Designing a minibinder against the ATP synthase epsilon chain

The target is the epsilon chain of ATP synthase from Alphaproteobacteria. Its site is mostly strand surface with adjoining loops, and it mixes hydrophobic, polar and charged side chains.

Target sequence: MENKTNFELITPSQRMISQEVEMVVIPGSEGHFGVLPLHAHTLSTLNRGIVTLYESGSSIDNVIIDGGIADVTPSNCSILVERAENLNELKQSEIQNRLNNFKSKEKSFENPAEEKANSDEIDWLEFVLSKIKD

Starting binder, 74 residues: SVEEAEEELAEALAELLGEGEGESEELRELREAVAKGVEMVLSWRDRGVDEDYYADLVEQMIDIIRKFEEIRRQ

Predicted starting complex, target first:
């Protein structure tokens, strides 16, 4: 127990991840930082980037996120993010199909907020695709 | 209740959007991040999320606000 911290990745629809890990590396506003057991209490802003979970010195999971906030305690790390995709489980064709759908709606919205939301999804999915091809 | 907790978040958001007197750049960035987190969670209600899940997130966000307030006081 002392060599693990509980990690939660929280999205609008569900807690996407909830498990104990030896370390998680998150894309903080000032750079990626490692969260280990007994980490001091911290609130931090998150950038778009990759969250990596570690066990036994090896990466066991990689999740791409679109920014948010991290709430860190000695025994828990919760991140709340607007968007996330698990790089180990996603399929390129599914991401491409979603992207094509949003692109088909470009410039069809009368409400500027809806047009911006659509554009934000396009930017996000293009970023996700760039990480899959690596 | 969830409604009472939501009202607490909405009131806190209004205060978070206001700049604090003598606020450092680090504190401002954290305040803006917490405000964004509140806006994000409140917006999730309209996206068909489970009520129990949403209620848990609202309470978690309230706890985060309390932590921010403690940080602000030093």
């Amino acid at each position: 127990m002392e060599n693990k911290t509980n990690f939660e990745l929280i999205t609008p629809s569900q807690r996407m991840i909830s498990q104990e890990v030896e370390m998680v590396v998150i894309p903080g506003s000032e750079g990626h930082f490692g969260v280990l057991p007994l980490h001091a209490h911290t609130l931090s802003t998150l950038n778009r980037g990759i969250v990596t979970l570690y066990e036994s010195g090896s990466s066991i999971d990689n999740v791409i996120i679109d920014g948010g906030i991290a709430d860190v305690t000695p025994s828990n790390c919760s991140i709340l993010v607007e968007r996330a995709e698990n790089l180990n489980e996603l399929k390129q064709s599914e991401i491409q199909n979603r992207l094509n759908n949003f692109k088909s709606k470009e410039k069809s919205f009368e409400n500027p907020a809806e047009e911006k939301a659509n554009s934000d999804e396009i930017d996000w999915l293009e970023f996700v695709l760039s990480k899959i091809k690596d | 209740s969830v409604e009472e907790a939501e009202e607490e978040l909405a009131e806190a958001l209004a205060e978070l959007l206001g700049e604090g007197e003598g606020e450092s750049e680090e504190l401002r960035e954290l305040r803006e991040a917490v405000a964004k987190g509140v806006e994000m969670v409140l917006s999730w209600r309209d996206r068909g999320v489970d009520e129990d899940y949403y209620a848990d997130l609202v309470e978690q966000m309230i706890d985060i606000i309390r932590k921010f307030e403690e940080i602000r006081r030093q």

The binder meets this site with its second and third helices. Each step mutates the current lead, the best design so far, and is compared with it. All structures and binding effects are model predictions, so experiments might show something different.

1. Does predicted binding survive I71F intact? Yes, it is about the same. I71, in helix 3, rests against target L43, whereas phenylalanine finds no steady partner. Binder K67 also leaves target L43, so these contacts seem dispensable. The starting design remains the current lead.

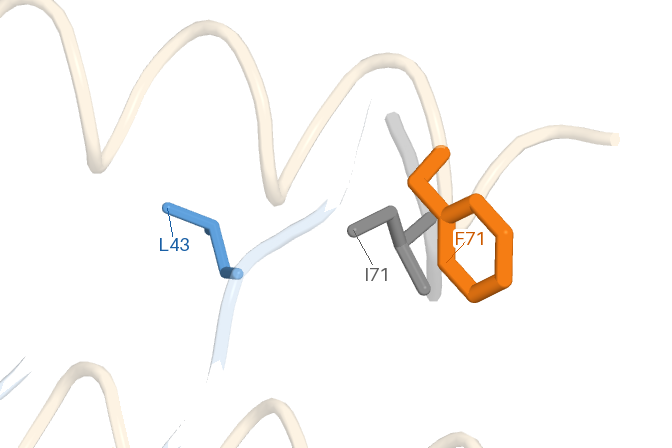
I71F near target L43, with the old side chain gray, the new one orange and target residues blue. Here and below, any dashes link polar atoms that lie close in one sampled model; only those that persist from model to model count as bonds in the text.

2. Does M40E help or harm predicted binding? It harms it. M40, in helix 2, lies against target L80 and E82, and with glutamate the binder has no reliable placement. A negative charge probably suits neither the hydrophobic leucine nor the acidic neighbor.

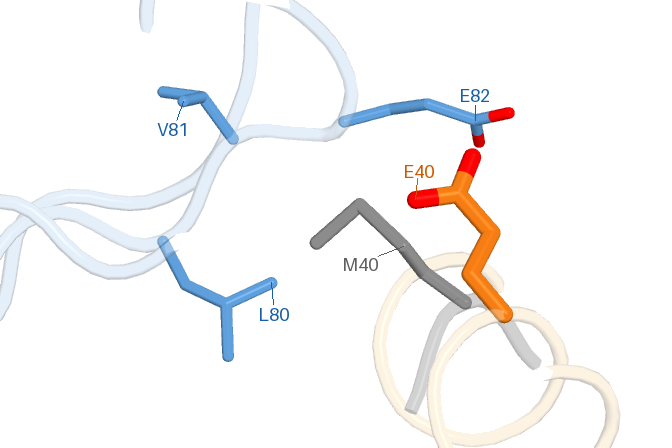
M40E with target L80, V81 and E82.

3. Is M40L+Y53K expected to hurt binding? Yes, severely. Y53, in helix 3, hydrogen-bonds to the backbone of target T11 and Q14 and lies along target S13, Q14 and R15. The variant cannot be placed with confidence. Putting lysine near an arginine in place of that ring is a plausible cause, but the mutations are not separated here.

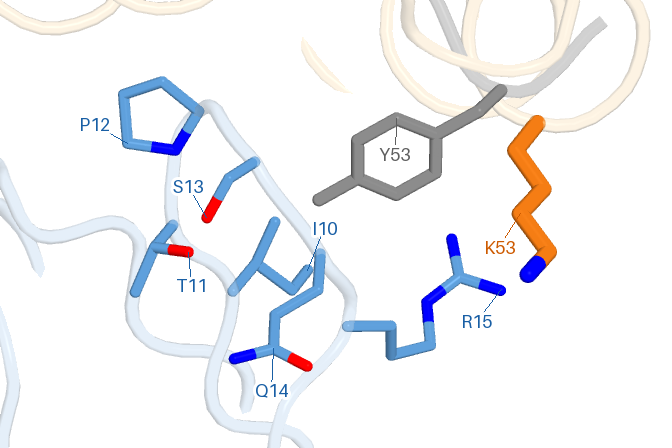
Y53K with target residues I10 through R15.

4. Does the Y53F variant lose predicted affinity? Yes, it does. The ring still covers target S13, Q14 and R15 and adds target I10, but without the hydroxyl the backbone hydrogen bonds vanish. Packing alone apparently cannot replace them.

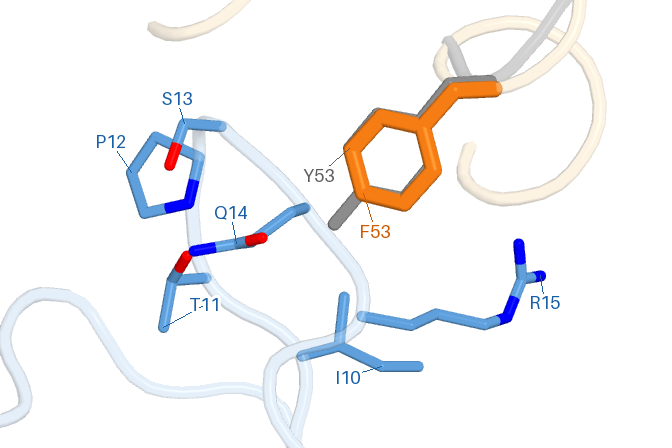
Y53F with target residues I10 through R15.

5. What is the computed outcome of M40P+R47N+Q60Y+F68I? Impaired binding. In helix 3, Y60 trades glutamine's hydrogen bond to target S78 for one to target D71 and packs against target I10 and L80, while I68 settles on target L43. However, P40 and the loop residue N47 hold no steady contact. Proline may also distort helix 2, outweighing any gains.

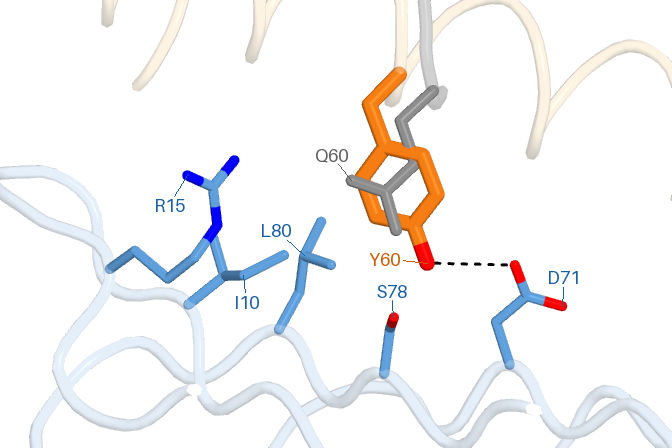
Q60Y with target I10, D71, S78 and L80.

6. Does modelled binding hold up under A33E+I64V? Yes, with little change. E33, in helix 2, keeps alanine's contact with target T45 and adds a hydrogen bond to its backbone. The smaller V64, in helix 3, still reaches target L43 and D71. The new bond brings the pair no clear advantage, and neither mutation is kept.

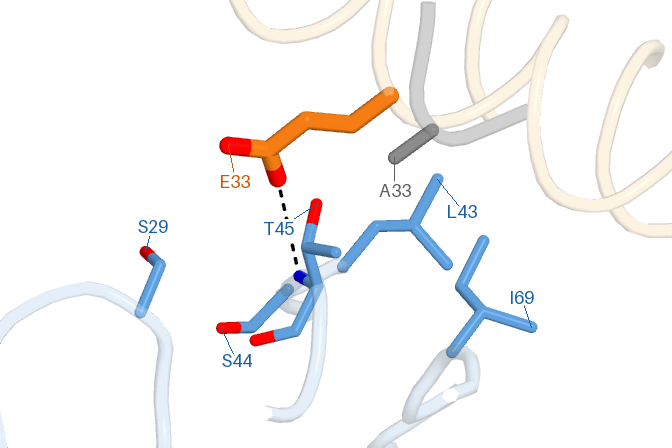
A33E with target L43, S44, T45 and I69.

7. Does W44I help or harm binding in the prediction? It helps. W44, in helix 2, lies against target T11 and P12, and isoleucine keeps only the proline contact. A compact hydrophobic group may sit well there, but the contacts do not explain the gain. This variant becomes the current lead.

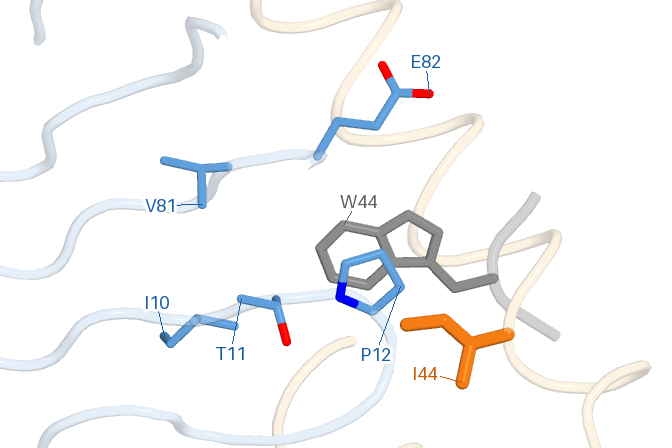
W44I with target I10, T11, P12 and E82.

8. Would L57F+Q60M+K67L+F68M hurt predicted binding? Yes, badly. All lie in helix 3. F57 and M60 both pack against target I10 and L80, and M68 only grazes target L43, as phenylalanine did. L67 moves onto target H41 and L43, giving up lysine's salt bridge with target D71. That loss may matter most, though Y53 also loses a hydrogen bond to the backbone of target R15.

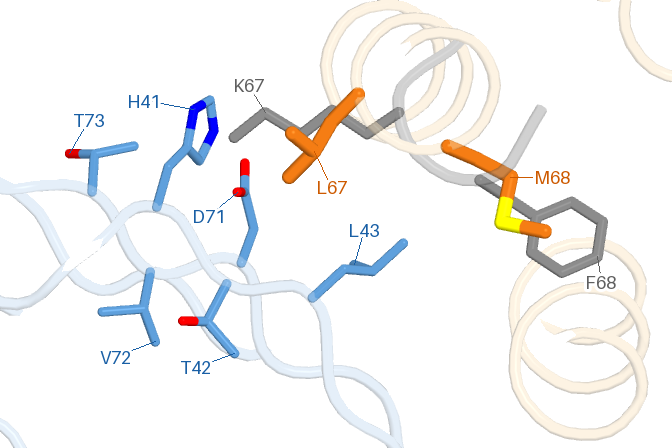
K67L and F68M with target H41, L43 and D71.

9. Does A33Q+V49F+Q60N+K67F cost the binder modelled affinity? Yes, a great deal. Q33 stays on target T45, and F49, in a loop, makes fuller contact with target P12 and S13. The shorter N60 loses the hydrogen bond to target S78, and F67 lies on target H41, T42 and L43. Again, added hydrophobic contact fails to rescue a variant lacking the salt bridge to target D71.

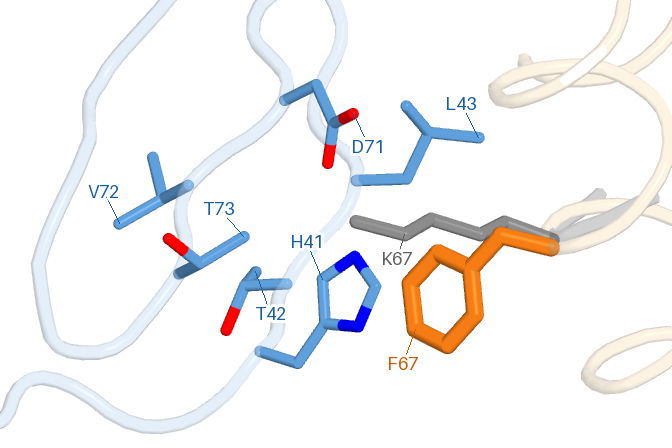
K67F with target H41, T42, L43 and D71.

10. What outcome is predicted for R47Q+D56S+Q60M+F68M? Essentially unchanged binding. M60 exchanges the hydrogen bond to target S78 for packing on target I10 and L80, and binder K36 gains a salt bridge with target E82. The other mutated positions scarcely reach the target before or after. Q60M and F68M are tolerated here, which points suspicion in step 8 toward L57F or K67L. The current lead stays.

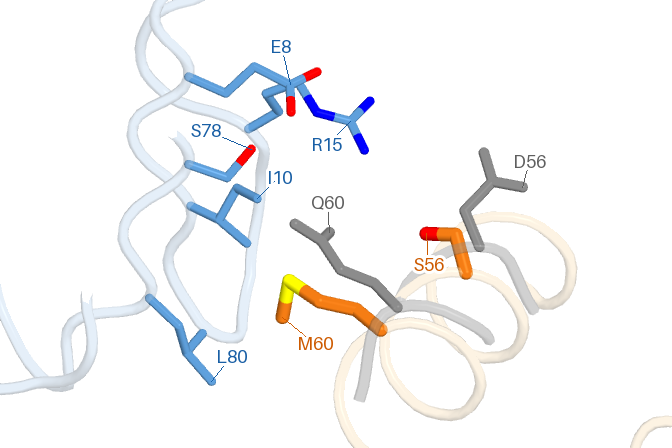
Q60M and D56S with target I10, R15, S78 and L80.

11. Does predicted binding survive M40L+Q60F? Yes, and it improves. F60 gives up the hydrogen bond but spreads over target I10, S78 and L80, a largely hydrophobic patch that should suit a ring. L40 keeps methionine's contact with target P12 and trades target L80 for E82, with which binder K36 forms a salt bridge. The pair shares the credit and enters the current lead, making Y53K the likelier culprit in step 3.

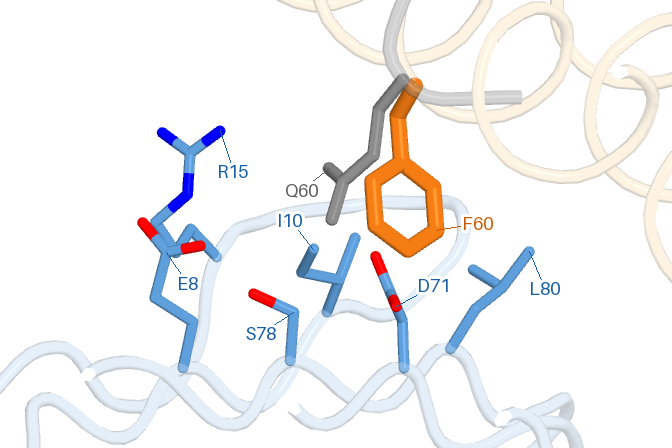
Q60F with target I10, S78 and L80.

12. Is E29Q+L40N+Y53L+K67N computed to help or harm binding? It harms it greatly, leaving no trustworthy bound arrangement. E29, in helix 2, is peripheral, but the other mutations remove a hydrophobic group beside target P12, the tyrosine hydroxyl and the charge facing target D71. Any of these losses could contribute.

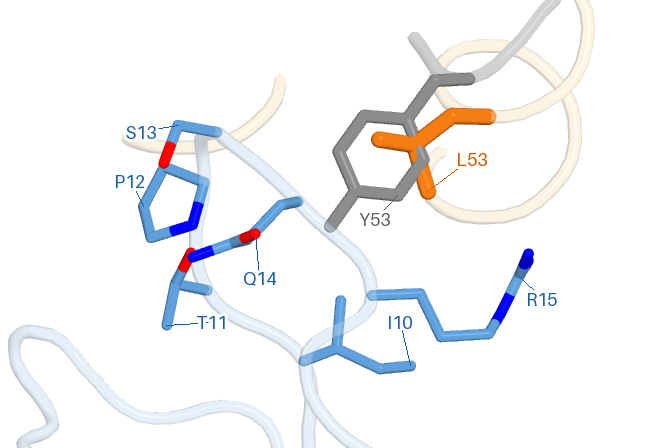
Y53L with target residues I10 through R15.

13. Is D56Y expected to hurt binding? No, it is essentially neutral. D56, in helix 3, only brushes target R15, while tyrosine hydrogen-bonds to target E8 and packs against target I10. Binder L57 loses its own contact with that isoleucine, perhaps offsetting the gain. The current lead is unchanged.

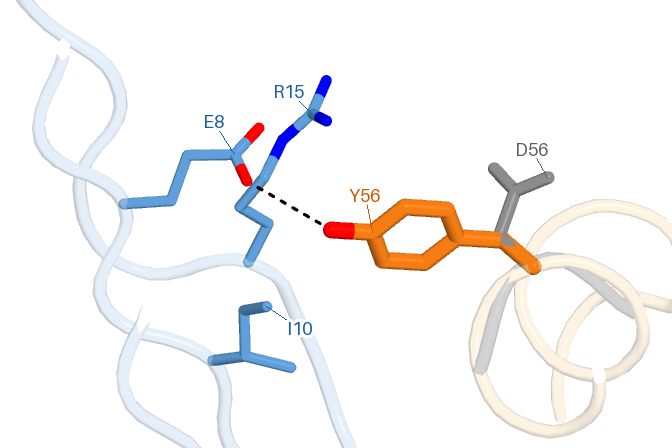
D56Y with target E8, I10 and R15.

14. Does the V34I+G37A+I44W+D56Y variant lose predicted affinity? No, it gains affinity and becomes the current lead. In helix 2, I34 keeps valine's contact with target I69, and A37 stays at the fringe of target I69 and L80, where it may steady the helix better than glycine. The restored W44 covers target P12 and S13, Y56 bonds to target E8, and binder L57 shifts from target I10 to P12. No single mutation can be credited, but steps 7 and 13 suggest that context matters.

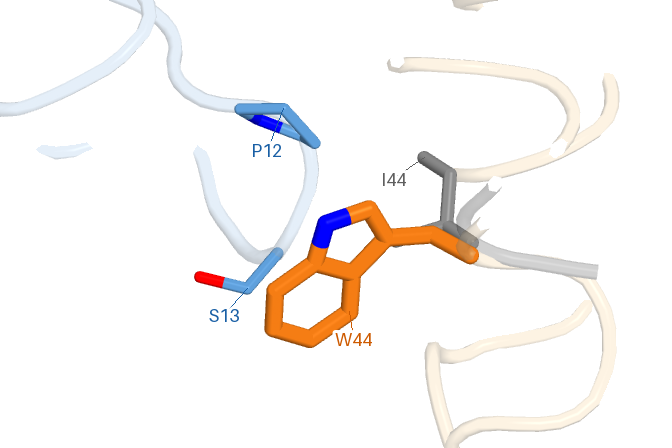
I44W with target P12 and S13.

15. What is the modelled outcome of K67N? Greatly impaired binding. Asparagine hydrogen-bonds to target D71 but cannot form lysine's salt bridge, and binder A33, L40 and W44 lose contacts on the other helix. This lone mutation suggests that the long, charged side chain helps seat the whole binder, consistent with steps 8, 9 and 12.

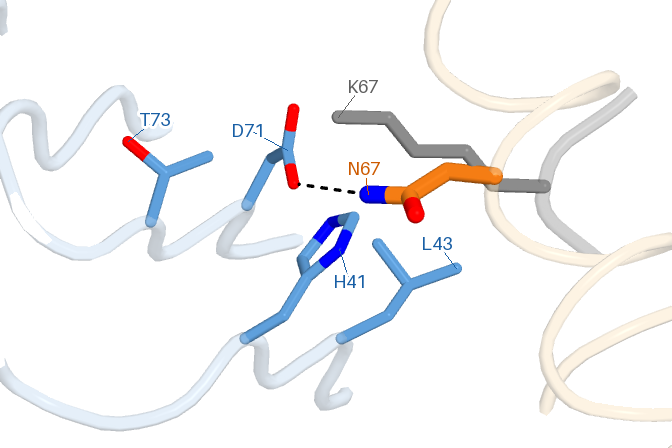
K67N with target H41, L43, D71 and T73.

16. Does computed binding come through L30S intact? No, it weakens sharply. L30, in helix 2, lies across target L43, S44 and T45, and with serine no dependable complex emerges. A small polar group presumably cannot supply the hydrophobic cover this strand needs.

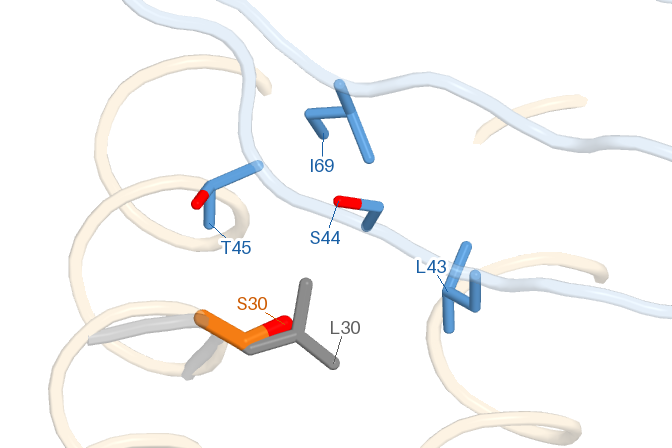
L30S, overlaid on the earlier design's pose, with target L43, S44, T45 and I69.

17. Does E29I+L30I+Y53F+Y56G help or harm predicted binding? It harms it severely, and the binder's position becomes uncertain. Position 29 has little contact to lose, but I30 reshapes a sensitive spot, F53 lacks the hydroxyl, and G56 cannot reach target E8. Only Y53F is separately shown to be unfavorable.

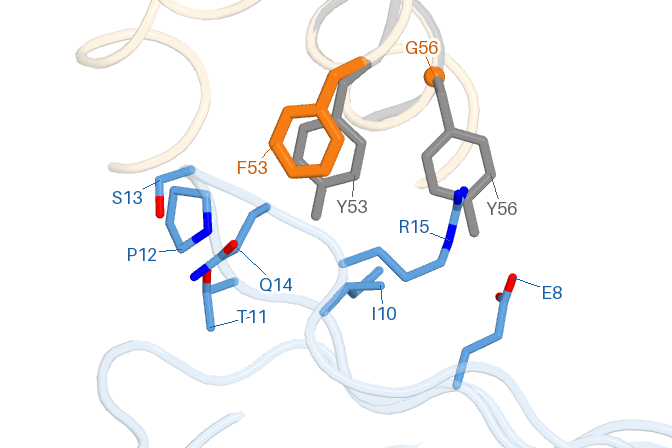
Y53F and Y56G, overlaid on the earlier design's pose, with target E8 and I10 through R15.

18. Would Y53N+Y56W hurt binding in the model? Yes, heavily, with no convincing placement on the target. Asparagine is probably too short to reproduce tyrosine's bonds to the backbone of target T11 and Q14, and tryptophan lacks the hydroxyl that suits target E8. Their separate effects are unknown.

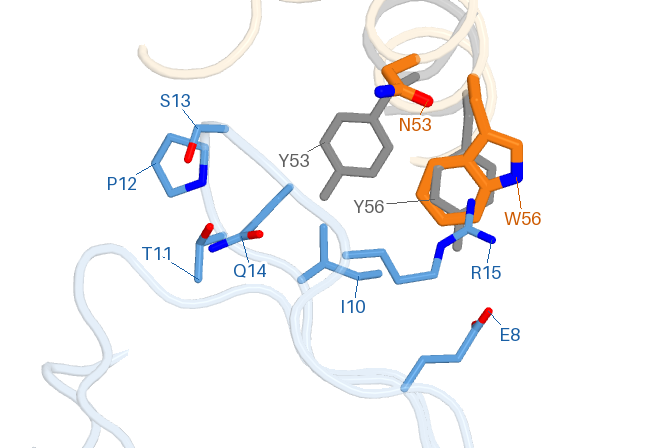
Y53N and Y56W with target E8 and I10 through R15.

The best design overall comes from step 14 and carries V34I+G37A+M40L+D56Y+Q60F, with W44 restored. Its interface is modelled with confidence, and its predicted binding is far better than that of the starting design.

Final sequence: SVEEAEEELAEALAELLGEGEGESEELRELREAIAKAVELVLSWRDRGVDEDYYAYLVEFMIDIIRKFEEIRRQ

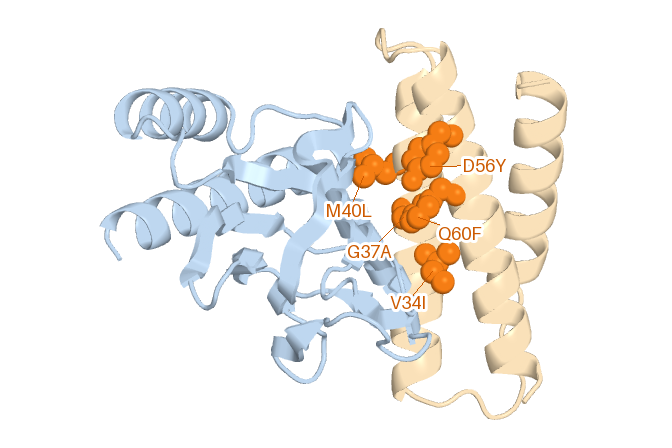
The final complex, with the target pale blue, the binder pale orange and side chains that differ from the start as orange spheres.

What does this target want from a binder? The predictions favor tyrosine at binder position 53 to bond with the backbone of target T11 and Q14, lysine at 67 to pair with target D71, and leucine at 30 across target L43, S44 and T45. They also favor methionine or leucine at 40 and, alongside L40, phenylalanine at 60 over target I10 and L80. Position 44 accepts isoleucine or tryptophan against target P12, depending on context, and Y56 is neutral alone but belongs to the best combination. Positions 33, 64 and 71 allow some variation.

The predictions argue against glutamate at 40, serine at 30, and losing either the hydroxyl at 53 or the charge at 67. Extra packing elsewhere does not make up for those polar anchors in any variant tried.